# Fitting a minibinder to a charged and aromatic surface

How should a helical binder meet a surface that mixes arginines, acidic side chains and aromatic rings? Charged groups give up water reluctantly unless offered a polar partner, while rings invite close packing. This site on lumazine-binding protein from Pseudomonadota presents both to a 94-residue minibinder.

Target: MKRITQAMVVSLAGMLQISTAGANEDIEQIKQVIQWYFDGTAQGKPALVEQAFLPSLELQYVDSSGAFKRWSGQTYISGIEEGRKNNRVGEIIAIDVTGDSAMAKATITNRNMVYTDYFLLLKLNQGWKITNKIFTRQQVRSHQYAK

Starting binder: MTQEEIEEEFEEIVEFVDDVMDNFLGGAEPADLHDILAILYRKLMKLKPKLTKVVREGKKKMKKLMKKDKDDPAVVVEMMKTVRKIIREVEKQL

Modelled complex:
């Protein structure tokens, strides 16, 4: 009984190591795709965002009234002014990959808000693409308007 | 105001506008777009009172856009582009 249990443990460890090696490559590629989104939005580079997005991507959220809202990825990209930089900072919190499917969590912080983004991704012939983003936002500082 | 003071105040206005624009792209909804625009126009008129033409033209363009569906993301993008044009015109006249 004791020797059979030890053999099973060794076999599982070997299988886990093979699985983690493949996931590392995909994780790095997904980090790059999400970094294109971060850089494209922070530096005014809509082409990078277009490179990260599946063309049919939607961004979806719940507004302050509790209503479902959505933007097409194309309309969102059209709102990015070429060359305009801003103070947003992105951070990847987690990536979970299974085969050609993945999800990721990130935060984006500017002066007033923290956004929490949840990405869905697929690995297509041309590489990993963000296929959908849902998000929420939380105010971290009240706006003070000088009169 | 000295020219240096005008340019410093303008950079603060640009930062305010950049935060507002980033919140629109982040799907945030300003609590009151009318109030935000009123603050912007007041800041610009305090900065340089001779900006009356730019401010008046900006108000006309925004009033036309606000007759459209504000929940339409394409209308939101047009509003954002209009604000950016106002800022660029002010910069040329500093």
């Amino acid at each position: 009984m004791k020797r059979i249990t030890q053999a099973m443990v060794v076999s599982l460890a070997g299988m886990l190591q093979i699985s983690t090696a493949g996931a590392n490559e995909d994780i790095e590629q997904i980090k790059q795709v999400i970094q294109w989104y971060f850089d494209g939005t922070a530096q005014g580079k809509p082409a990078l965002v277009e490179q990260a997005f599946l063309p049919s991507l939607e961004l979806q959220y719940v507004d302050s009234s509790g209503a479902f809202k959505r933007w097409s990825g194309q309309t969102y990209i059209s709102g990015i002014e070429e060359g305009r930089k801003n103070n947003r900072v992105g951070e990847i919190i987690a990536i979970d990959v299974t085969g050609d499917s993945a999800m990721a969590k990130a935060t984006i912080t500017n002066r007033n808000m923290v956004y929490t983004d949840y990405f869905l991704l697929l690995k297509l012939n041309q590489g990993w693409k963000i296929t959908n983003k849902i998000f929420t936002r939380q105010q971290v500082r009240s706006h003070q308007y000088a009169k | 105001m000295t020219q240096e003071e005008i340019e410093e105040e303008f950079e603060e206005i640009v930062e305010f506008v950049d935060d507002v624009m980033d919140n629109f792209l982040g799907g945030a909804e300003p609590a009151d777009l009318h109030d935000i625009l009123a603050i912007l126009y007041r800041k610009l008129m305090k900065l340089k009172p001779k900006l009356t033409k730019v401010v008046r033209e900006g108000k006309k363009k925004m009033k036309k856009l606000m007759k459209k569906d504000k929940d339409d993301p394409a209308v939101v993008v047009e509003m954002m582009k209009t604000v950016r044009k106002i800022i660029r015109e002010v910069e040329k006249q500093l």

Every structure and effect on binding here comes from computation, not experiment. Each trial edits the best design so far and is compared with it.

## 1. p.Asp19Gln/p.Pro73Gln

Binder Asp19, in helix 1, forms a salt bridge with target Arg111, while Pro73, in helix 4, rests on target Trp71. The variant's predicted binding roughly parallels that of the start, which is retained.

Gln19 loses the salt bridge, and Gln73 adds a hydrogen bond to target Tyr61. The two changes may offset each other.

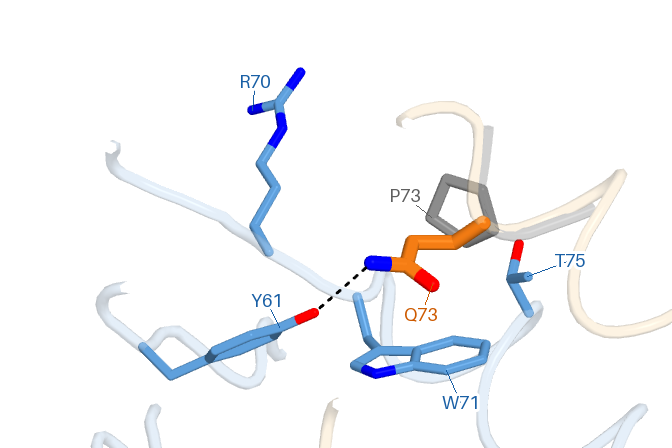
The p.Pro73Gln edit near target Tyr61 and Trp71, with the old side chain gray, the new one orange and target residues blue. Throughout, dashed lines are the polar contacts of just the one model drawn; only those that persist from model to model count as bonds in the text.

## 2. p.Leu25Val/p.Ala28Gly/p.Lys81Glu

Binder Leu25, in helix 1, sits against target Tyr76 and Gly79; Ala28 and Lys81 graze target Arg137 and Ser78, respectively. Were the binder to take on these edits, the predicted result would be a large loss of binding.

Val25 meets target Thr41 and Tyr76, and binder Asp22 loses its salt bridge to target Arg88. Shorter, branched valine may seat the helix poorly, though the other edits could contribute.

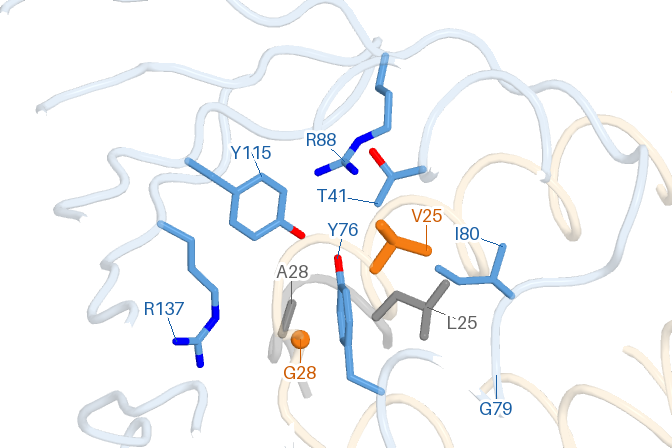
The p.Leu25Val/p.Ala28Gly edits near target Thr41, Tyr76 and Arg137.

## 3. p.Ile36Val/p.Lys43Arg

Here two helix 2 residues without steady target contacts are edited. Predicted binding is enhanced, and both edits carry forward.

Val36 still has no steady partner, but Arg43 lies against target Tyr145. Arginine's flat guanidinium group suits aromatic rings, a plausible contribution to the pair's gain.

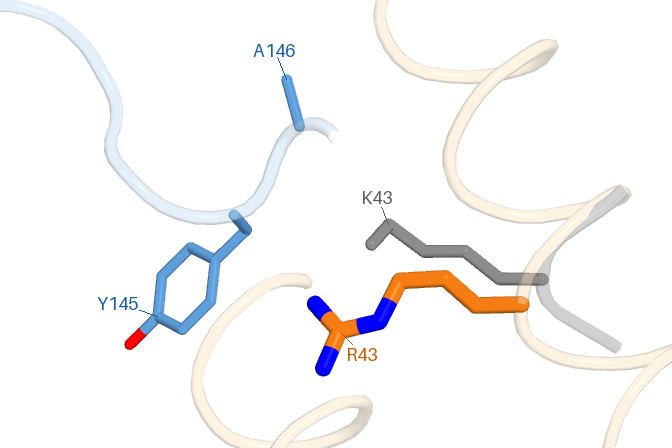
The p.Lys43Arg edit near target Tyr145 and Ala146.

## 4. p.Val54Thr/p.Met80Gln

Binder Val54, in helix 3, has no lasting target contact, while Met80, in helix 4, covers target Gly79. Compared with the best design so far, this binder shows a large loss of predicted affinity.

Gln80 only brushes that glycine, and Thr54 gains no partner. Both edits add polarity, which might disturb packing at the interface or within the binder.

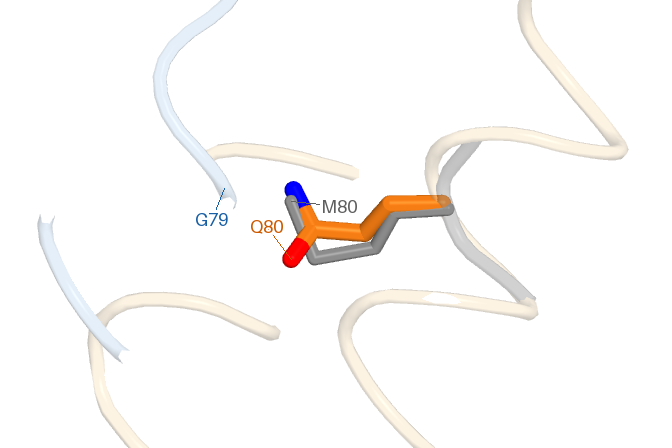
The p.Met80Gln edit beside target Gly79.

## 5. p.Asp19Phe/p.Met80Gln

Binder Asp19 pairs with target Arg111, and Met80 touches target Gly79. The variant's computed affinity comes out far behind.

Its placement is too uncertain for contacts to explain why. Sharing Gln80 with trial 4 casts suspicion on that residue without isolating it.

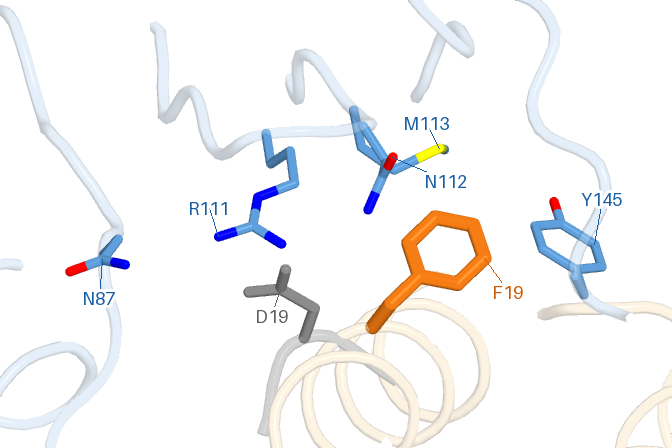
The p.Asp19Phe edit near target Arg111 and Met113.

## 6. p.Asp22Ala/p.Asn23Phe

In helix 1, Asp22 bridges to target Arg88 and hydrogen-bonds to target Asn110; binder Asn23 bonds to target Asn110 and Tyr115. The variant underperforms the best design so far in predicted binding.

Ala22's backbone bonds to target Tyr115, and Phe23 leans on target Met113. These contacts probably cannot repay the lost polar network.

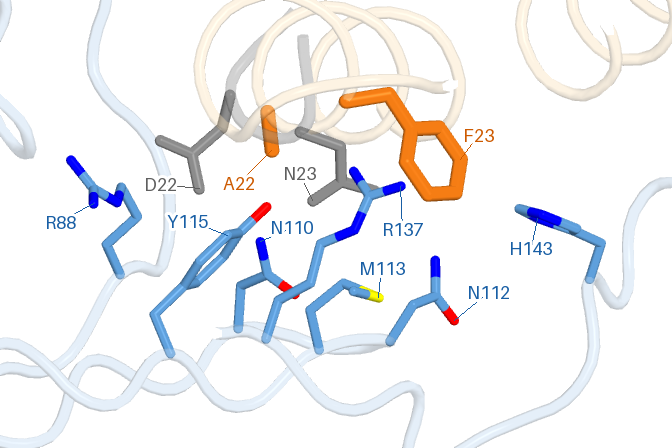
The p.Asp22Ala/p.Asn23Phe edits near target Arg88, Asn110, Met113 and Tyr115.

## 7. p.Asp18Asn/p.Asn23Asp

Binder Asp18 forms a salt bridge with target Arg84, and Asn23 bonds to target Asn110 and Tyr115. Moving the negative charge along helix 1 this way would be expected to weaken binding.

Asn18 touches the arginine without charge pairing, while Asp23 trades target Tyr115 for Asn112 and His143. Either lost interaction might matter.

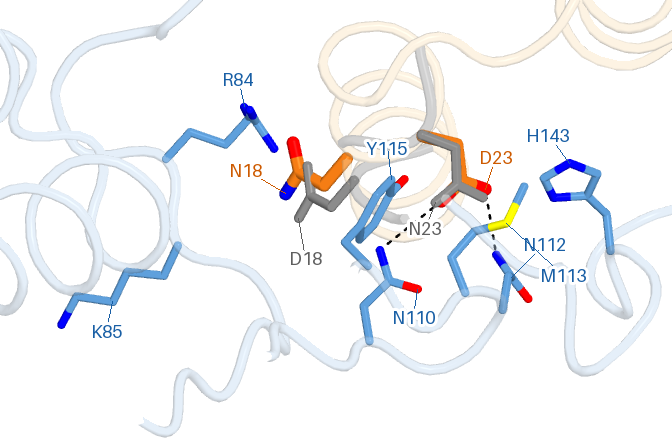
The p.Asp18Asn/p.Asn23Asp edits near target Arg84, Asn110 and His143.

## 8. p.Glu29Pro/p.Ile39Met

Binder loop residue Glu29 bonds to target Ser64 and pairs with target Arg137, despite nearby target Asp63. Ile39, in helix 2, skims target Tyr145 and Ala146. Modelled binding is greatly diminished by these edits.

Pro29 holds the arginine only by a backbone hydrogen bond, and Met39 reaches target Gln144 and Tyr145. Losing a salt bridge while constraining the loop may outweigh the added packing.

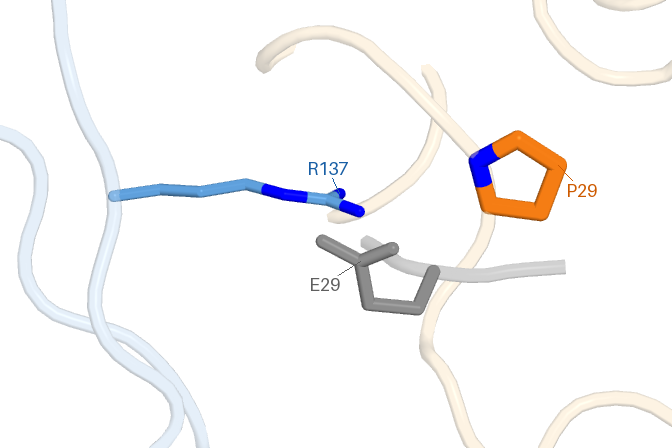
The p.Glu29Pro edit near target Arg137, with the old binder overlaid on the new pose.

## 9. p.Asp22Tyr/p.Arg84Tyr

Binder Asp22 pairs with target Arg88; the binder's own Arg84, in helix 4, engages target Glu81 and Gly79. Compared with the best design so far, the variant gains predicted affinity, and both edits carry forward.

The binder shifts, setting Tyr22 against target Asn86, Asn110 and Arg111, and Tyr84 against target Glu81 and Arg84. Binder Glu9 gains a salt bridge to target Lys147. Broad ring contacts and the new seating may compensate for the lost charge pairs.

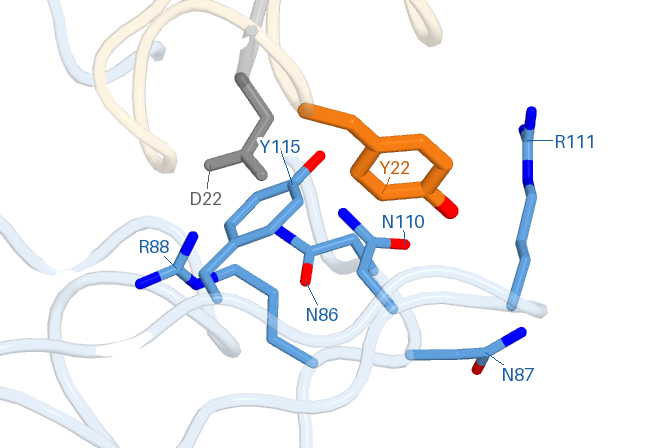
The p.Asp22Tyr edit near target Asn86, Asn110 and Arg111.

## 10. p.Asp18Asn/p.Tyr22Asp/p.Val36Ile

Binder Asp18 pairs with target Arg84, Tyr22 holds the contacts just described, and Val36 now touches target Ser142 and Tyr145. The variant's predicted affinity comes out ahead, so all three edits are kept.

Restored Asp22 takes over the salt bridge to target Arg84, which Asn18 hydrogen-bonds, and restored Ile36 additionally reaches target Val140. Asn18 also appeared in trial 7's weaker-ranked variant, so its value may depend on its neighbours.

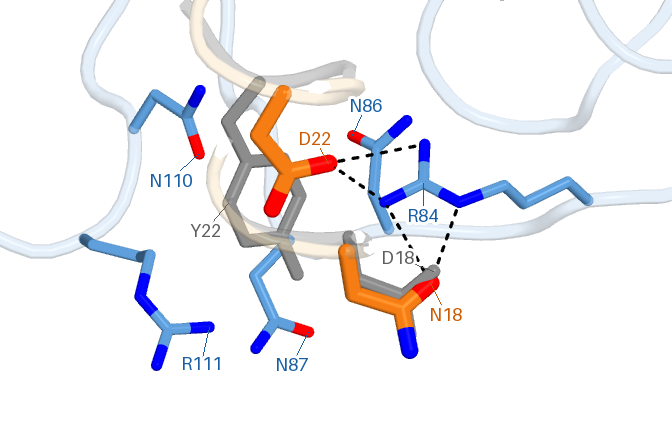
The p.Asp18Asn/p.Tyr22Asp edits near target Arg84 and Asn86.

## 11. p.Ile39Ser/p.Pro73Ala/p.Met80Arg

Binder Ile39 nestles against target Ser142, Tyr145 and Ala146; Pro73 meets target Trp71 and Thr75; Met80 grazes target Gly79. In predicted binding, the variant falls far short of the best design so far.

The binder moves, Ser39 loses most of that packing, and Ala73 keeps only the tryptophan. Arg80 bonds to the glycine but approaches target Arg84. Lost packing and charge repulsion are both plausible costs.

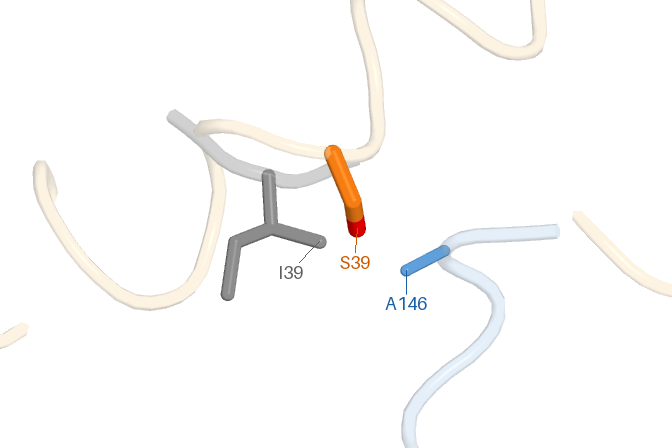
The p.Ile39Ser edit near target Ala146, with the old binder overlaid on the new pose.

## 12. p.Leu25Glu/p.Arg43Lys

Binder Leu25 fits against target Thr41 and Arg88, while Arg43 bonds to the backbone of target Tyr145. Adopting these edits would bring a large predicted loss of binding.

In a shifted pose, Glu25 pairs with target Arg88 and Lys133 but nears target Asp117; Lys43 touches target Tyr145 and Ala146. Burying a carboxylate may cost more than its salt bridges return.

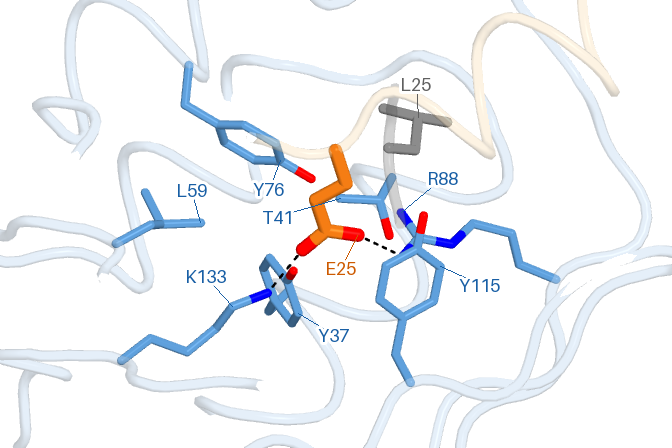
The p.Leu25Glu edit near target Tyr76, Arg88 and Lys133.

## 13. p.Asp19Tyr/p.Val77Ser

Here the edits replace Asp19, partner of target Arg111, and helix 4's Val77, which covers target Ser78 and Gly79. Computed binding is sharply diminished.

Tyr19 meets target Tyr145, and Ser77 hydrogen-bonds to target Ser78. Trial 1 tolerated losing the same salt bridge, so tyrosine's bulk or the lost valine packing seems a likelier cause.

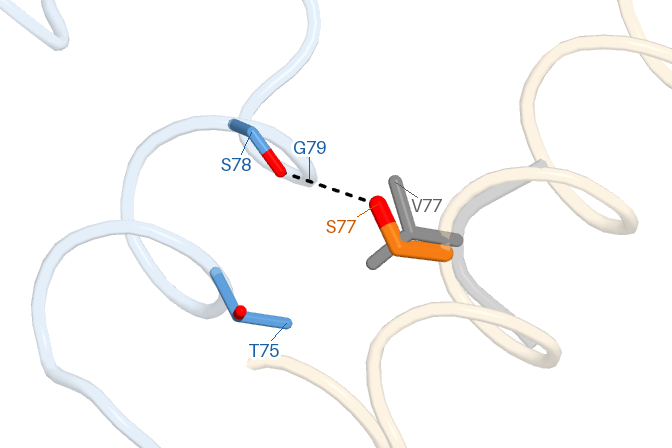
The p.Val77Ser edit near target Ser78 and Gly79.

## 14. p.Asp22Leu/p.Lys81Ala

Binder Asp22 pairs with target Arg84, and helix 4's Lys81 bonds to the backbone of target Ser78. Relative to the best design so far, this binder loses predicted affinity.

Leu22 contacts target Asn86, Arg88 and Arg111, while Ala81 has no steady partner. Nonpolar packing apparently fails to replace the two polar links.

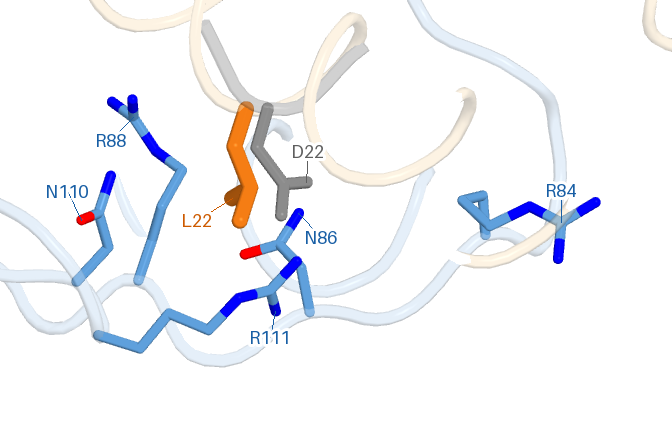
The p.Asp22Leu edit near target Arg84, Asn86 and Arg88.

## 15. p.Asn18Glu/p.Phe24Val

In helix 1, Asn18 hydrogen-bonds to target Arg84, and Phe24 sits among target Trp71, Tyr76 and Gly79. The variant's modelled affinity comes out far behind.

Glu18 keeps only a backbone bond to the arginine, and Val24 reaches only the tryptophan. Valine probably underfills the ring's space, though the edits are not separated.

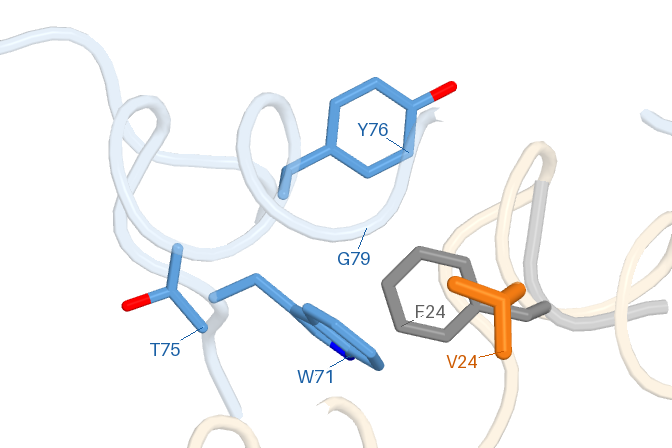
The p.Phe24Val edit near target Trp71, Tyr76 and Gly79.

## 16. p.Asp22Gln/p.Glu29Trp/p.Asp32Ala

Binder Asp22 and Glu29 pair with target Arg84 and Arg137, respectively; helix 2's Asp32 brushes target Val140. The variant's predicted binding trails that of the best design so far.

The binder repositions: Gln22 bonds to target Asn87 and Asn110, Trp29 meets target His143, and Ala32 grazes target Tyr145. Removing three acids probably suits this arginine-rich surface poorly.

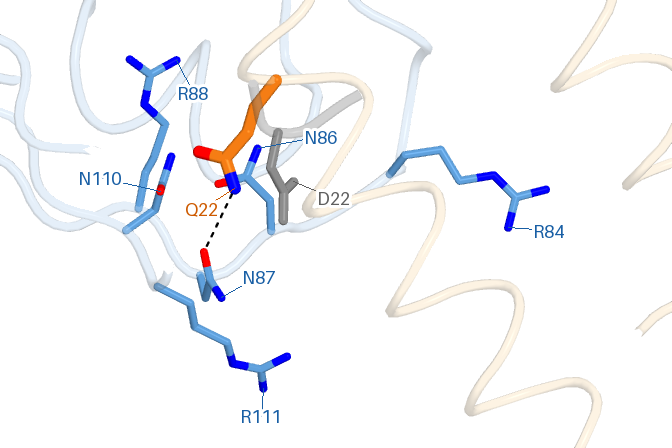
The p.Asp22Gln edit near target Arg84, Asn87 and Asn110.

## 17. p.Glu29Arg/p.Met80Ile

Binder Glu29 bridges to target Arg137 near target Asp63, and Met80 lightly touches target Gly79. With these edits, the expected result would be a large loss of binding.

Arg29 lies against target Tyr61 and Asp63 but also near target Arg137, where repulsion may replace attraction. Ile80 has no steady contact, and binder Asp22 loses its salt bridge, either of which could add to the cost.

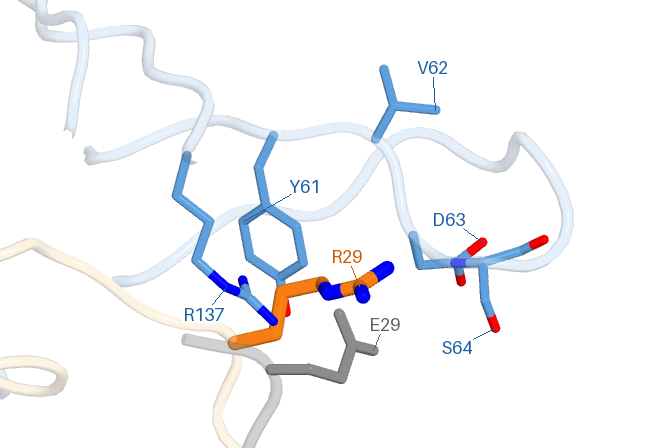
The p.Glu29Arg edit near target Tyr61, Asp63 and Arg137.

## What this target wants

The overall best design comes from trial 10. It differs from the start by p.Asp18Asn/p.Lys43Arg/p.Arg84Tyr and is predicted to bind far better, with a confidently modelled interface.

Final binder: MTQEEIEEEFEEIVEFVNDVMDNFLGGAEPADLHDILAILYRRLMKLKPKLTKVVREGKKKMKKLMKKDKDDPAVVVEMMKTVYKIIREVEKQL

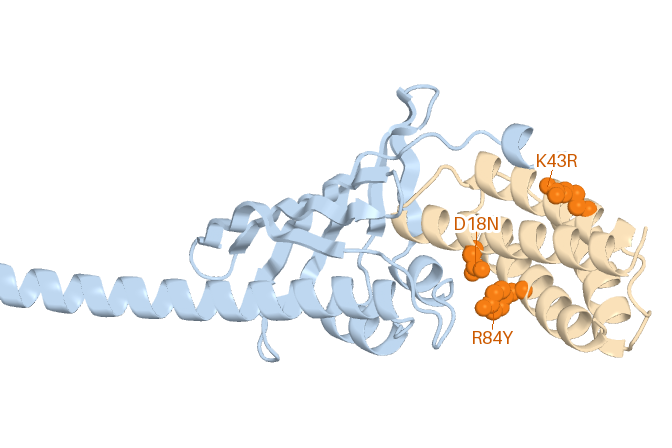
The final complex, with the target pale blue, the binder pale orange and side chains that differ from the start as orange spheres.

The predictions favor substantial hydrophobic side chains in two regions. Binder Phe24, Leu25, Pro73 and Val77 cover the area around target Trp71, Tyr76 and Gly79. Binder Phe16, Ile36, Ile39 and Leu40 surround target Tyr145, whose backbone bonds to binder Arg43.

Around these patches, they favor polar partners for the arginines: binder Asn18 and Asp22 for target Arg84, Glu29 for target Arg137, and Glu15 and Asp19 for target Arg111, although Gln19 is tolerated alongside Gln73. Binder Tyr84 and Arg88 meet target Glu81.

Because every trial combines edits, single-position lessons remain inferences. Still, the predictions favor keeping Met80 and avoiding smaller side chains at binder positions 24, 25, 39 and 77, charge at 25, aromatic rings at 19 and loss of the acid at 29.